Editing a nanobody against a Streptomyces protein

The target was a hydantoinase B/oxoprolinase domain-containing protein from Streptomyces, or possibly one domain of it: MRTPDRYRLTFTHEGSGIGATTDKVVVERTDTLGPGGNPVYCDPTGILRAEISPAGEVRMLASGGYQSPLPPSAEPLRQS

The starting nanobody, numbered sequentially rather than by an antibody scheme, was: EVQLVESGGGLVQPGGSLTLSCAASGFTVISNIMAWYRQAPGKKRELVAGIIGRLGIEYADSVKGRFTISRDNAKNSVYLQMNSLRAEDTAVYYCAAVIDDEEIGRAILYWGQGTLVTVSS

A model of the two together, with the target as the first chain:
Amino acid sequence: MRTPDRYRLTFTHEGSGIGATTDKVVVERTDTLGPGGNPVYCDPTGILRAEISPAGEVRMLASGGYQSPLPPSAEPLRQS
Amino acid sequence: EVQLVESGGGLVQPGGSLTLSCAASGFTVISNIMAWYRQAPGKKRELVAGIIGRLGIEYADSVKGRFTISRDNAKNSVYLQMNSLRAEDTAVYYCAAVIDDEEIGRAILYWGQGTLVTVSS
Repeated sequence: MRTPDRYRLTFTHEGSGIGATTDKVVVERTDTLGPGGNPVYCDPTGILRAEISPAGEVRMLASGGYQSPLPPSAEPLRQS
Repeated sequence: EVQLVESGGGLVQPGGSLTLSCAASGFTVISNIMAWYRQAPGKKRELVAGIIGRLGIEYADSVKGRFTISRDNAKNSVYLQMNSLRAEDTAVYYCAAVIDDEEIGRAILYWGQGTLVTVSS
């Protein structure tokens, strides 16, 4: 079974109706599993961490500073 | 072209304060993870503080309550306010940015040149 090495996470911030503001962060798979048994993905600094299921469901792993009203979406990136 | 230029390093006494600045060009600081790292002689470079676009801020445990990262989007700059400085904070401090490289499909960590902070009596 093959799981994506990388995802692009898209965080949507509530807008006033003219269009939502988004932030995008590329994360890479680590050797660690999260509480749900799925791989943990991190940005290069390790600050932003997420568990991502095979179905692309994202659980952000809190480290004390992250705040978002909506869970991000995850787009798998090509393997090389 | 991505550039990060740190400034503000110097010699300071224990208990003192110092503000580091990082001027960025070639990308927008609000859209990217920005971080401060430091490297003491003979040690690995370590994360000190990071700001995650509009999402949040993180600090290393060793600096919580003493250091504050901030951002000025109009000046495209990031700052590190360092208070209650200790001898163990002596290091070269680096500004870093996480930027997507679309050609290789990876986020790349870019570095500035570093600015030296010496905390000494």

Every structure and binding outcome here came from a computer prediction, and none was measured in an assay.

The first mutant made two edits in the binder's CDR3, D100L and L109T. Asp100 had rested on the target's Val26, while Leu109 grazed its Thr45. Predicted binding deteriorated, so the starting design remained the running best. Leu100 still met Val26 and Thr109 brushed target Pro44, but binder Arg106 lost its salt bridge to target Glu28. Either edit may have unsettled the loop.

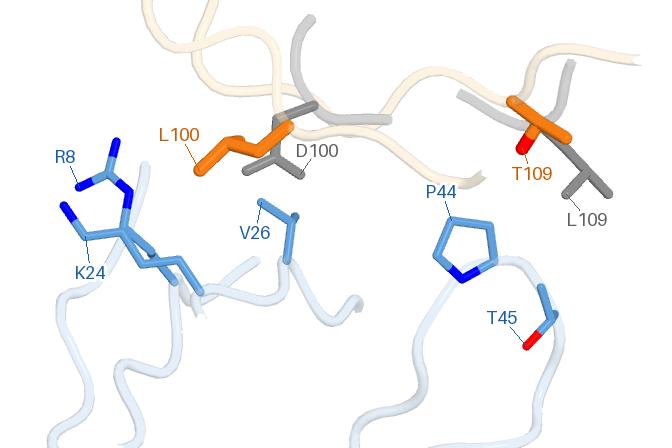
D100L and L109T near target Val26, Pore-free backbone aside, Pro44 and Thr45, with old side chains gray, new ones orange and target residues blue. Here and below, any dashes link polar atoms that lie close in one sampled model; the description keeps to bonds found in a majority of the models.

Next came E58L in CDR2, where glutamate lay against the target's Ile47 and Ser63 and hydrogen-bonded to its Gly65 backbone. The edit made no real difference to modelled complex formation. Leucine touched Ile47 and Gly65, and binder Ile33 and Ile52 reached target Leu48, so added packing perhaps offset the lost bond.

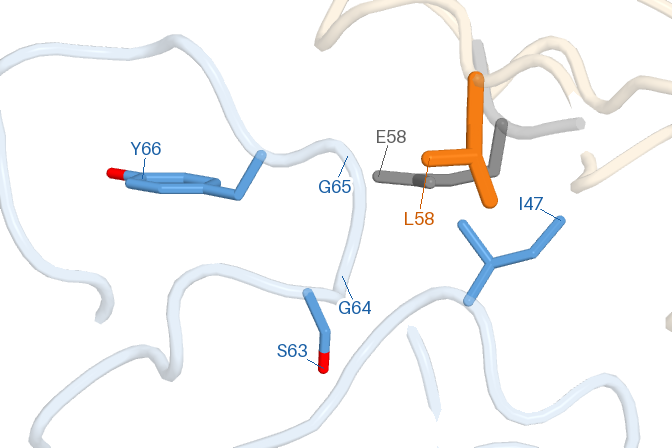
E58L beside target Ile47, Ser63 and Gly65.

I57N and V98N replaced an isoleucine that skimmed target Gly65 and a valine that sat on target Pro44. This mutant was predicted to underperform the running best. Asn57 stayed peripheral, while Asn98 kept Pro44 and hydrogen-bonded to target Asp43. Contacts were also gained elsewhere, so the contacts alone did not explain the loss.

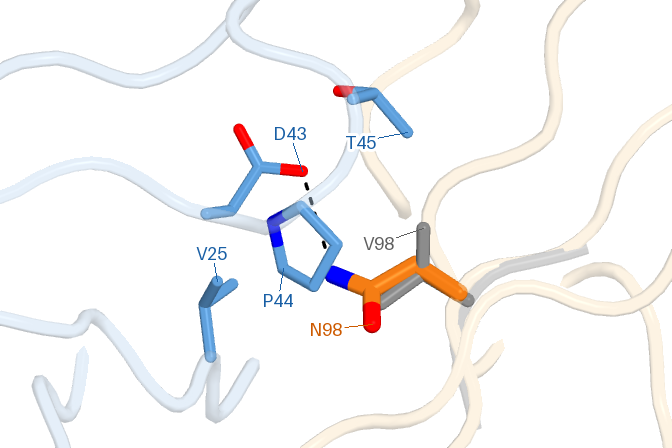
V98N near target Asp43, Pro44 and Thr45.

E58D shortened the glutamate beside target Ile47, and E102V changed a residue with no stable target contact. Computed binding remained comparable. Asp58 kept only Ile47 and Val102 found no partner, suggesting again that the bond to target Gly65 was dispensable.

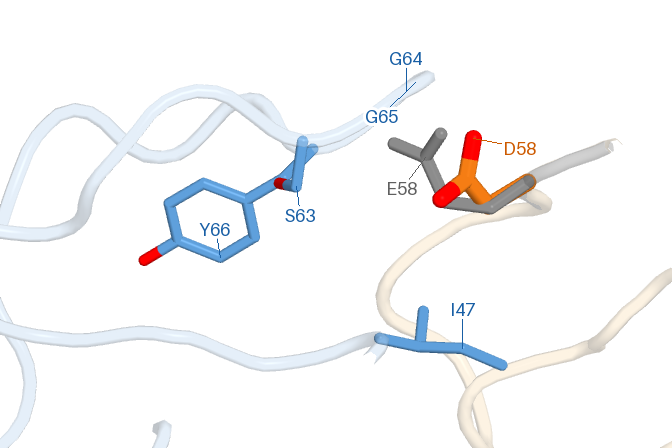
E58D with target Ile47, Ser63 and Gly65.

G50M and E58T changed a glycine that just reached target Ile47 and the glutamate that leaned on it. The predicted consequence was a loss in complex formation. Met50 pressed against Ile47 and Thr58 made only glancing contacts, while binder Ile52 and Ile33 left target Ile47 and Asp43, respectively. Methionine may have crowded its neighbours, though neither edit was tested alone.

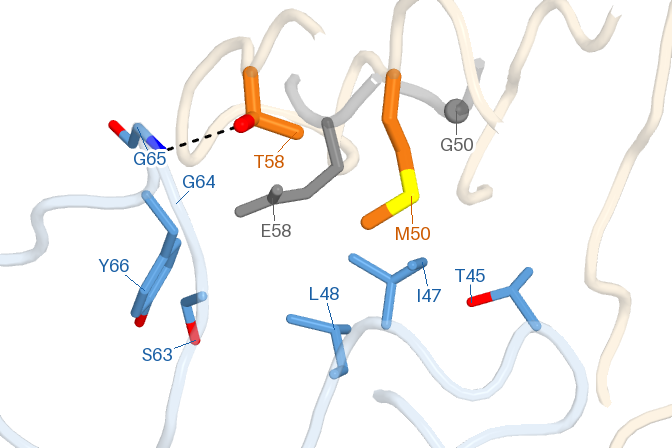
G50M and E58T around target Ile47, Leu48 and Ser63.

G56L put a side chain on a glycine that lightly touched target Gly65. The modelled binder performed like the running best. Leu56 only grazed target Ile47. Binder Ile52 gained target Leu48 as binder Leu55 lost target Tyr66, plausibly an even trade.

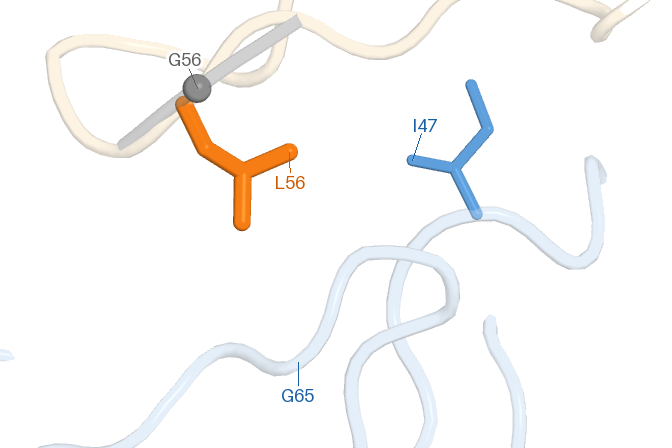
G56L near target Ile47 and Gly65.

R54Q removed an arginine that touched the target's His13 and Thr21, bonded to its Thr22 backbone and formed a salt bridge with its Asp23. Predicted binding stayed comparable. Gln54 kept His13 and made a backbone hydrogen bond with Asp23, so the charge pair was apparently replaceable.

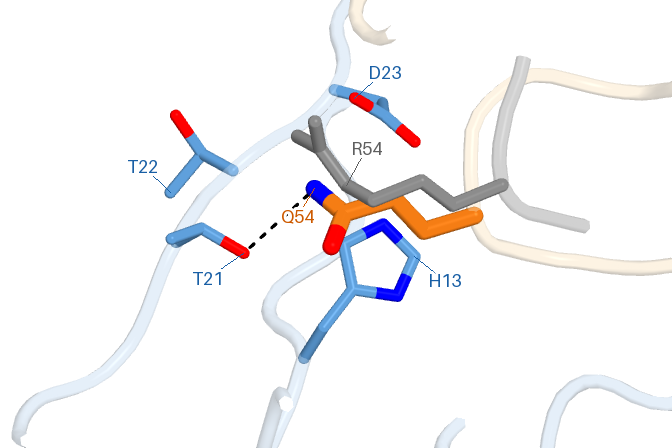
R54Q among target His13, Thr21, Thr22 and Asp23.

L55Y came with D100S. Leu55 had nestled against target Phe11 and Tyr66, with a backbone bond to Gln67, and Asp100 had touched target Val26. Computed complex formation was essentially unchanged. Tyr55 kept both aromatic partners and added target His13 and Ser68, while Ser100 bonded to the Val26 backbone. Each seemed an adequate substitute, but neither was kept.

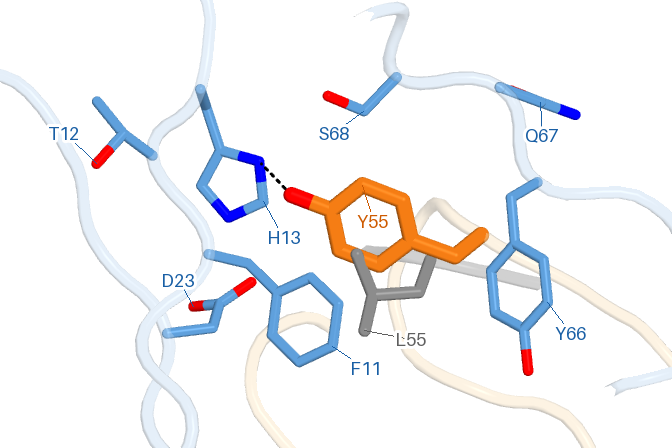
L55Y beside target Phe11, His13, Tyr66 and Ser68.

G105E changed a CDR3 glycine whose backbone hydrogen-bonded to target Arg6. This mutant was predicted to outperform the running best, and took its place. Glu105 kept that bond, formed a salt bridge with target Arg8 and touched target Leu77. Binder Asp100 and Ile104 also gained hydrogen bonds to target Val26 and Arg6, respectively. The acid suited this basic patch, but simply replacing a flexible glycine may have steadied the loop.

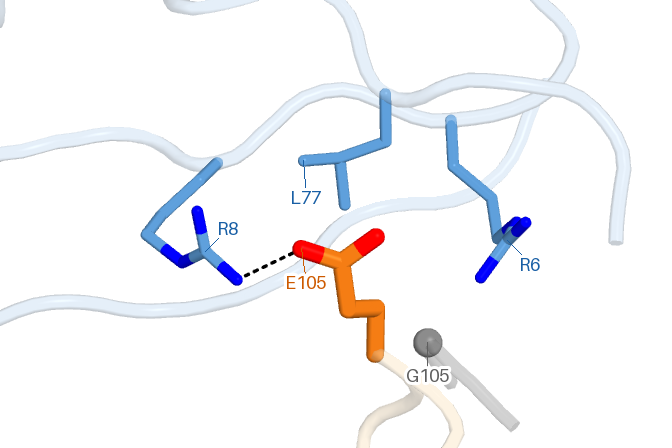
G105E with target Arg6, Arg8 and Leu77.

On that background, E58H replaced a glutamate that now touched target Ile47 and hydrogen-bonded to target Ser63. Expected binding remained comparable, and the edit was set aside. Histidine held only Ile47, which seemed to be enough at this position.

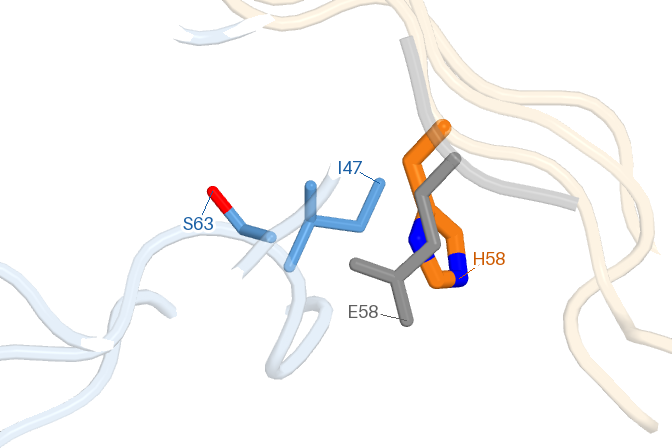
E58H beside target Ile47 and Ser63.

I57T altered a residue whose backbone now paired with that of target Gly65. It made no appreciable difference to predicted complex formation. Threonine merely brushed target Gly65 and Tyr66, while binder Leu109 settled on target Pro44, perhaps compensating.

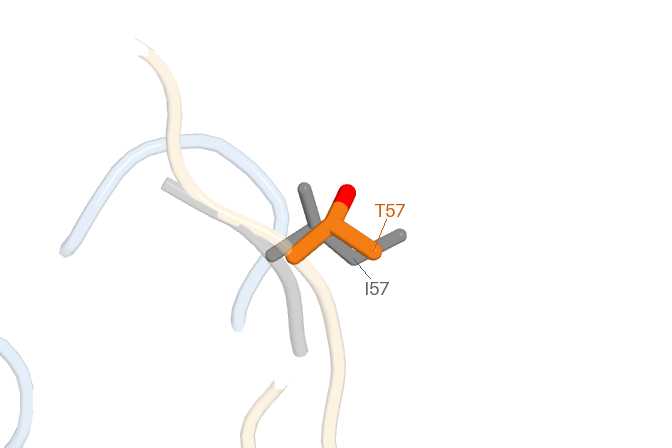
I57T, with no target residue close enough to draw.

G56S and R106S changed a glycine at the edge of target Gly65 and Tyr66, and an arginine that paired with target Glu28 while lying against the like-charged target Arg6. The modelled binder fell far short of the running best. Ser56 gained packing, but Ser106 scarcely reached the target, and the links from binder Glu105 to target Arg8 and from binder Asp100 to the target's Val26 backbone vanished. Arg106 probably anchored the loop, although G56S could have contributed.

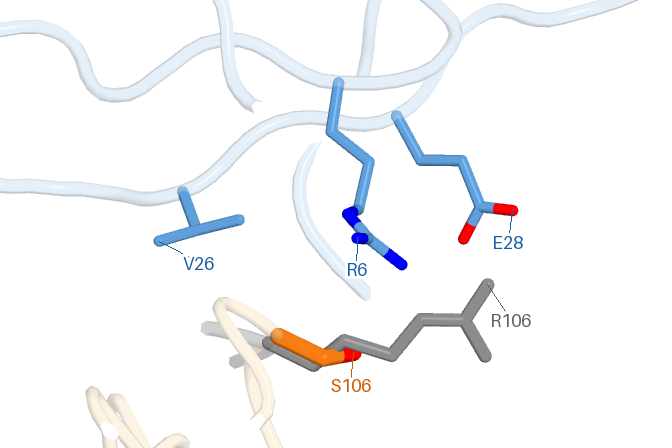
R106S near target Arg6, Val26 and Glu28.

D100P replaced the aspartate that touched target Val26 and bonded to its backbone. Predicted binding deteriorated. Proline made no lasting contact. Its ring restricts the backbone and offers no polar side-chain group, and either feature could have hurt here.

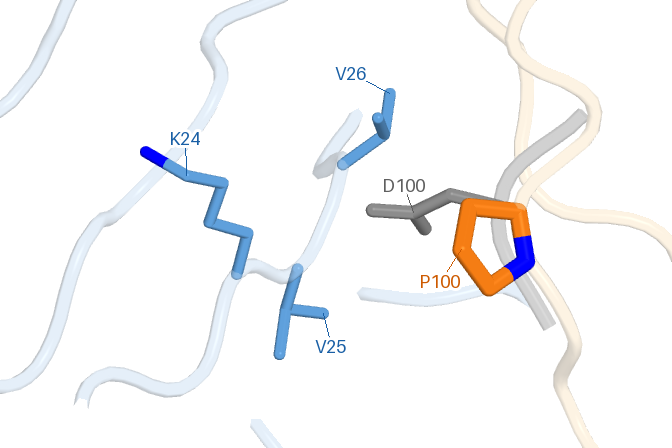
D100P near target Lys24, Val25 and Val26.

T28P, in CDR1, changed a threonine with no steady partner on the target. Modelled complex formation showed little difference. Proline had no partner either, and was presumably tolerated because it lay outside the interface.

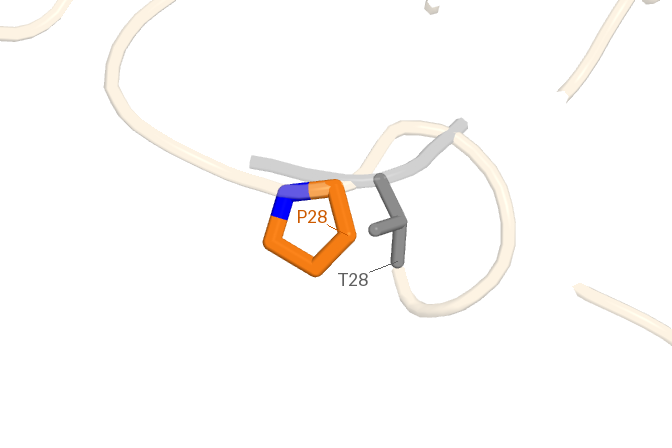
T28P, with no target residue within drawing distance.

I52A trimmed a CDR2 isoleucine that rested on target Ile47 and Leu48. In the prediction, this binder outperformed the running best, and the edit was carried forward with G105E. Alanine hardly touched those residues, but binder Leu55 now reached Leu48 and binder Leu109 met target Pro44. Less bulk may have let the surrounding surfaces fit more closely.

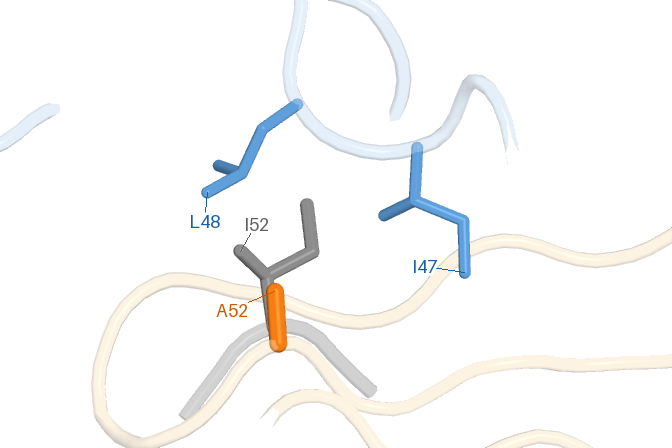
I52A beside target Ile47 and Leu48.

G53M was then combined with E58H. Gly53 had no stable contact, while Glu58 by now touched the target's Ile47, bonded to its Ser63 and paired with its Arg49. Computed binding improved, and both edits were kept. Met53 lay across target Asp23 and Val25, binder Arg54 gained contacts with target Thr21 and Asp23, and His58 retained only Ile47. Methionine filling unused space was the likelier cause, since E58H alone had been neutral, though on an earlier background.

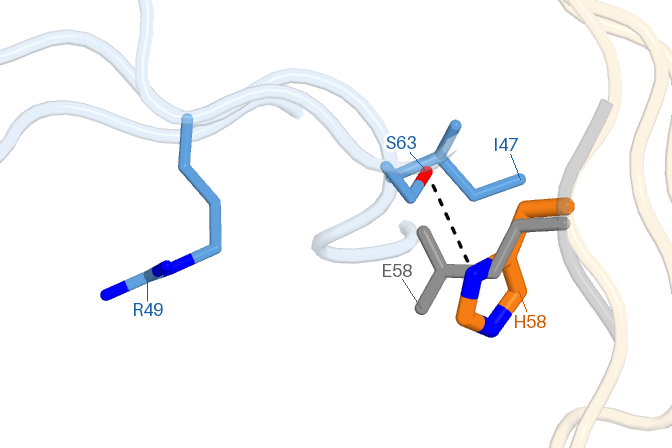
E58H with target Ile47, Arg49 and Ser63.

L55V and E105A shortened the leucine on target Phe11, Leu48 and Tyr66, and the glutamate on target Arg8 and Leu77. Predicted complex formation was about the same, so the running best stood. Val55 lost Tyr66, and Ala105 kept just the backbone bond to target Arg6. This suggested that the earlier gain at position 105 owed more to replacing glycine than to the salt bridge.

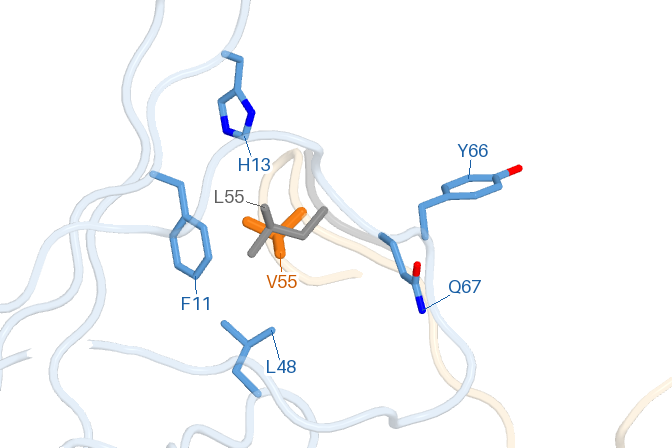
L55V among target Phe11, Leu48 and Tyr66.

I33Y enlarged a CDR1 isoleucine seated against target Asp43 and Leu48. The mutant was predicted to underperform the running best by a wide margin. Tyrosine touched target Thr45, Ile47 and Leu48, but binder Met53, Ala107 and Leu109 lost target Val25, Val26 and Pro44, respectively. The ring probably wedged the surfaces apart.

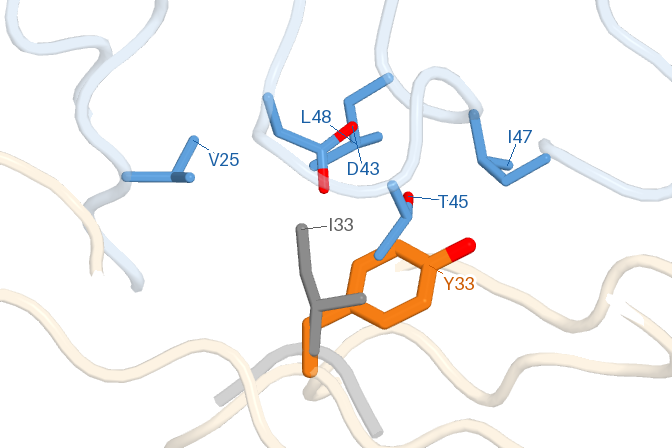
I33Y near target Asp43, Thr45, Ile47 and Leu48.

G56S and H58N changed a glycine now without steady contact and the histidine on target Ile47. Modelled binding deteriorated. Ser56 made only faint contacts, and Asn58 kept Ile47 and bonded to the target's Ser63 backbone. However, binder Arg54 lost target His13, Thr21 and its backbone bond with Asp23, so the pair may have shifted CDR2.

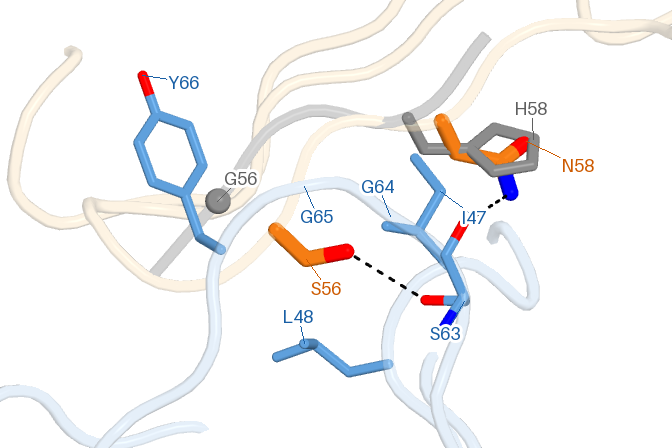
G56S and H58N near target Ile47, Leu48 and Ser63.

The best design overall carried I52A, G53M, E58H and G105E. It was predicted to bind far better than the start, with a confidently modelled interface: EVQLVESGGGLVQPGGSLTLSCAASGFTVISNIMAWYRQAPGKKRELVAGIAMRLGIHYADSVKGRFTISRDNAKNSVYLQMNSLRAEDTAVYYCAAVIDDEEIERAILYWGQGTLVTVSS

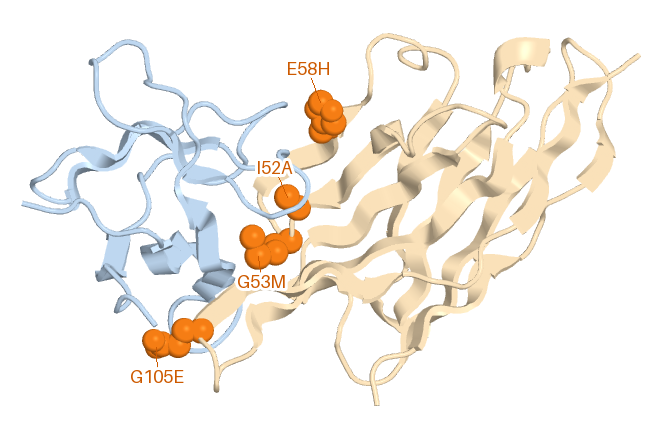
The final complex, with the target pale blue, the binder pale orange and the side chains changed from the start as orange spheres.

So what did this target want? Around its Ile47 and Leu48, the predictions favored hydrophobic residues of modest size, with binder Ile33, framework Leu47 and a small Ala52. They favored methionine at binder position 53, reaching target Val25, and a hydrophobic side chain at 55, against target Phe11. Position 54 accepted arginine or glutamine beside target His13, and 58 accepted several residues that kept touching Ile47.

In CDR3, the predictions favored Val98 and Ala107 on target Pro44, a small hydrogen-bonding residue at 100 facing target Val26, glutamate or alanine over glycine at 105, and Arg106 paired with target Glu28. They argued against tyrosine at 33 and proline at 100. Less certainly, because the edits came in pairs, they also disfavored bulk at 50, serine at 56, asparagine at 98, leucine at 100 and the removal of Arg106.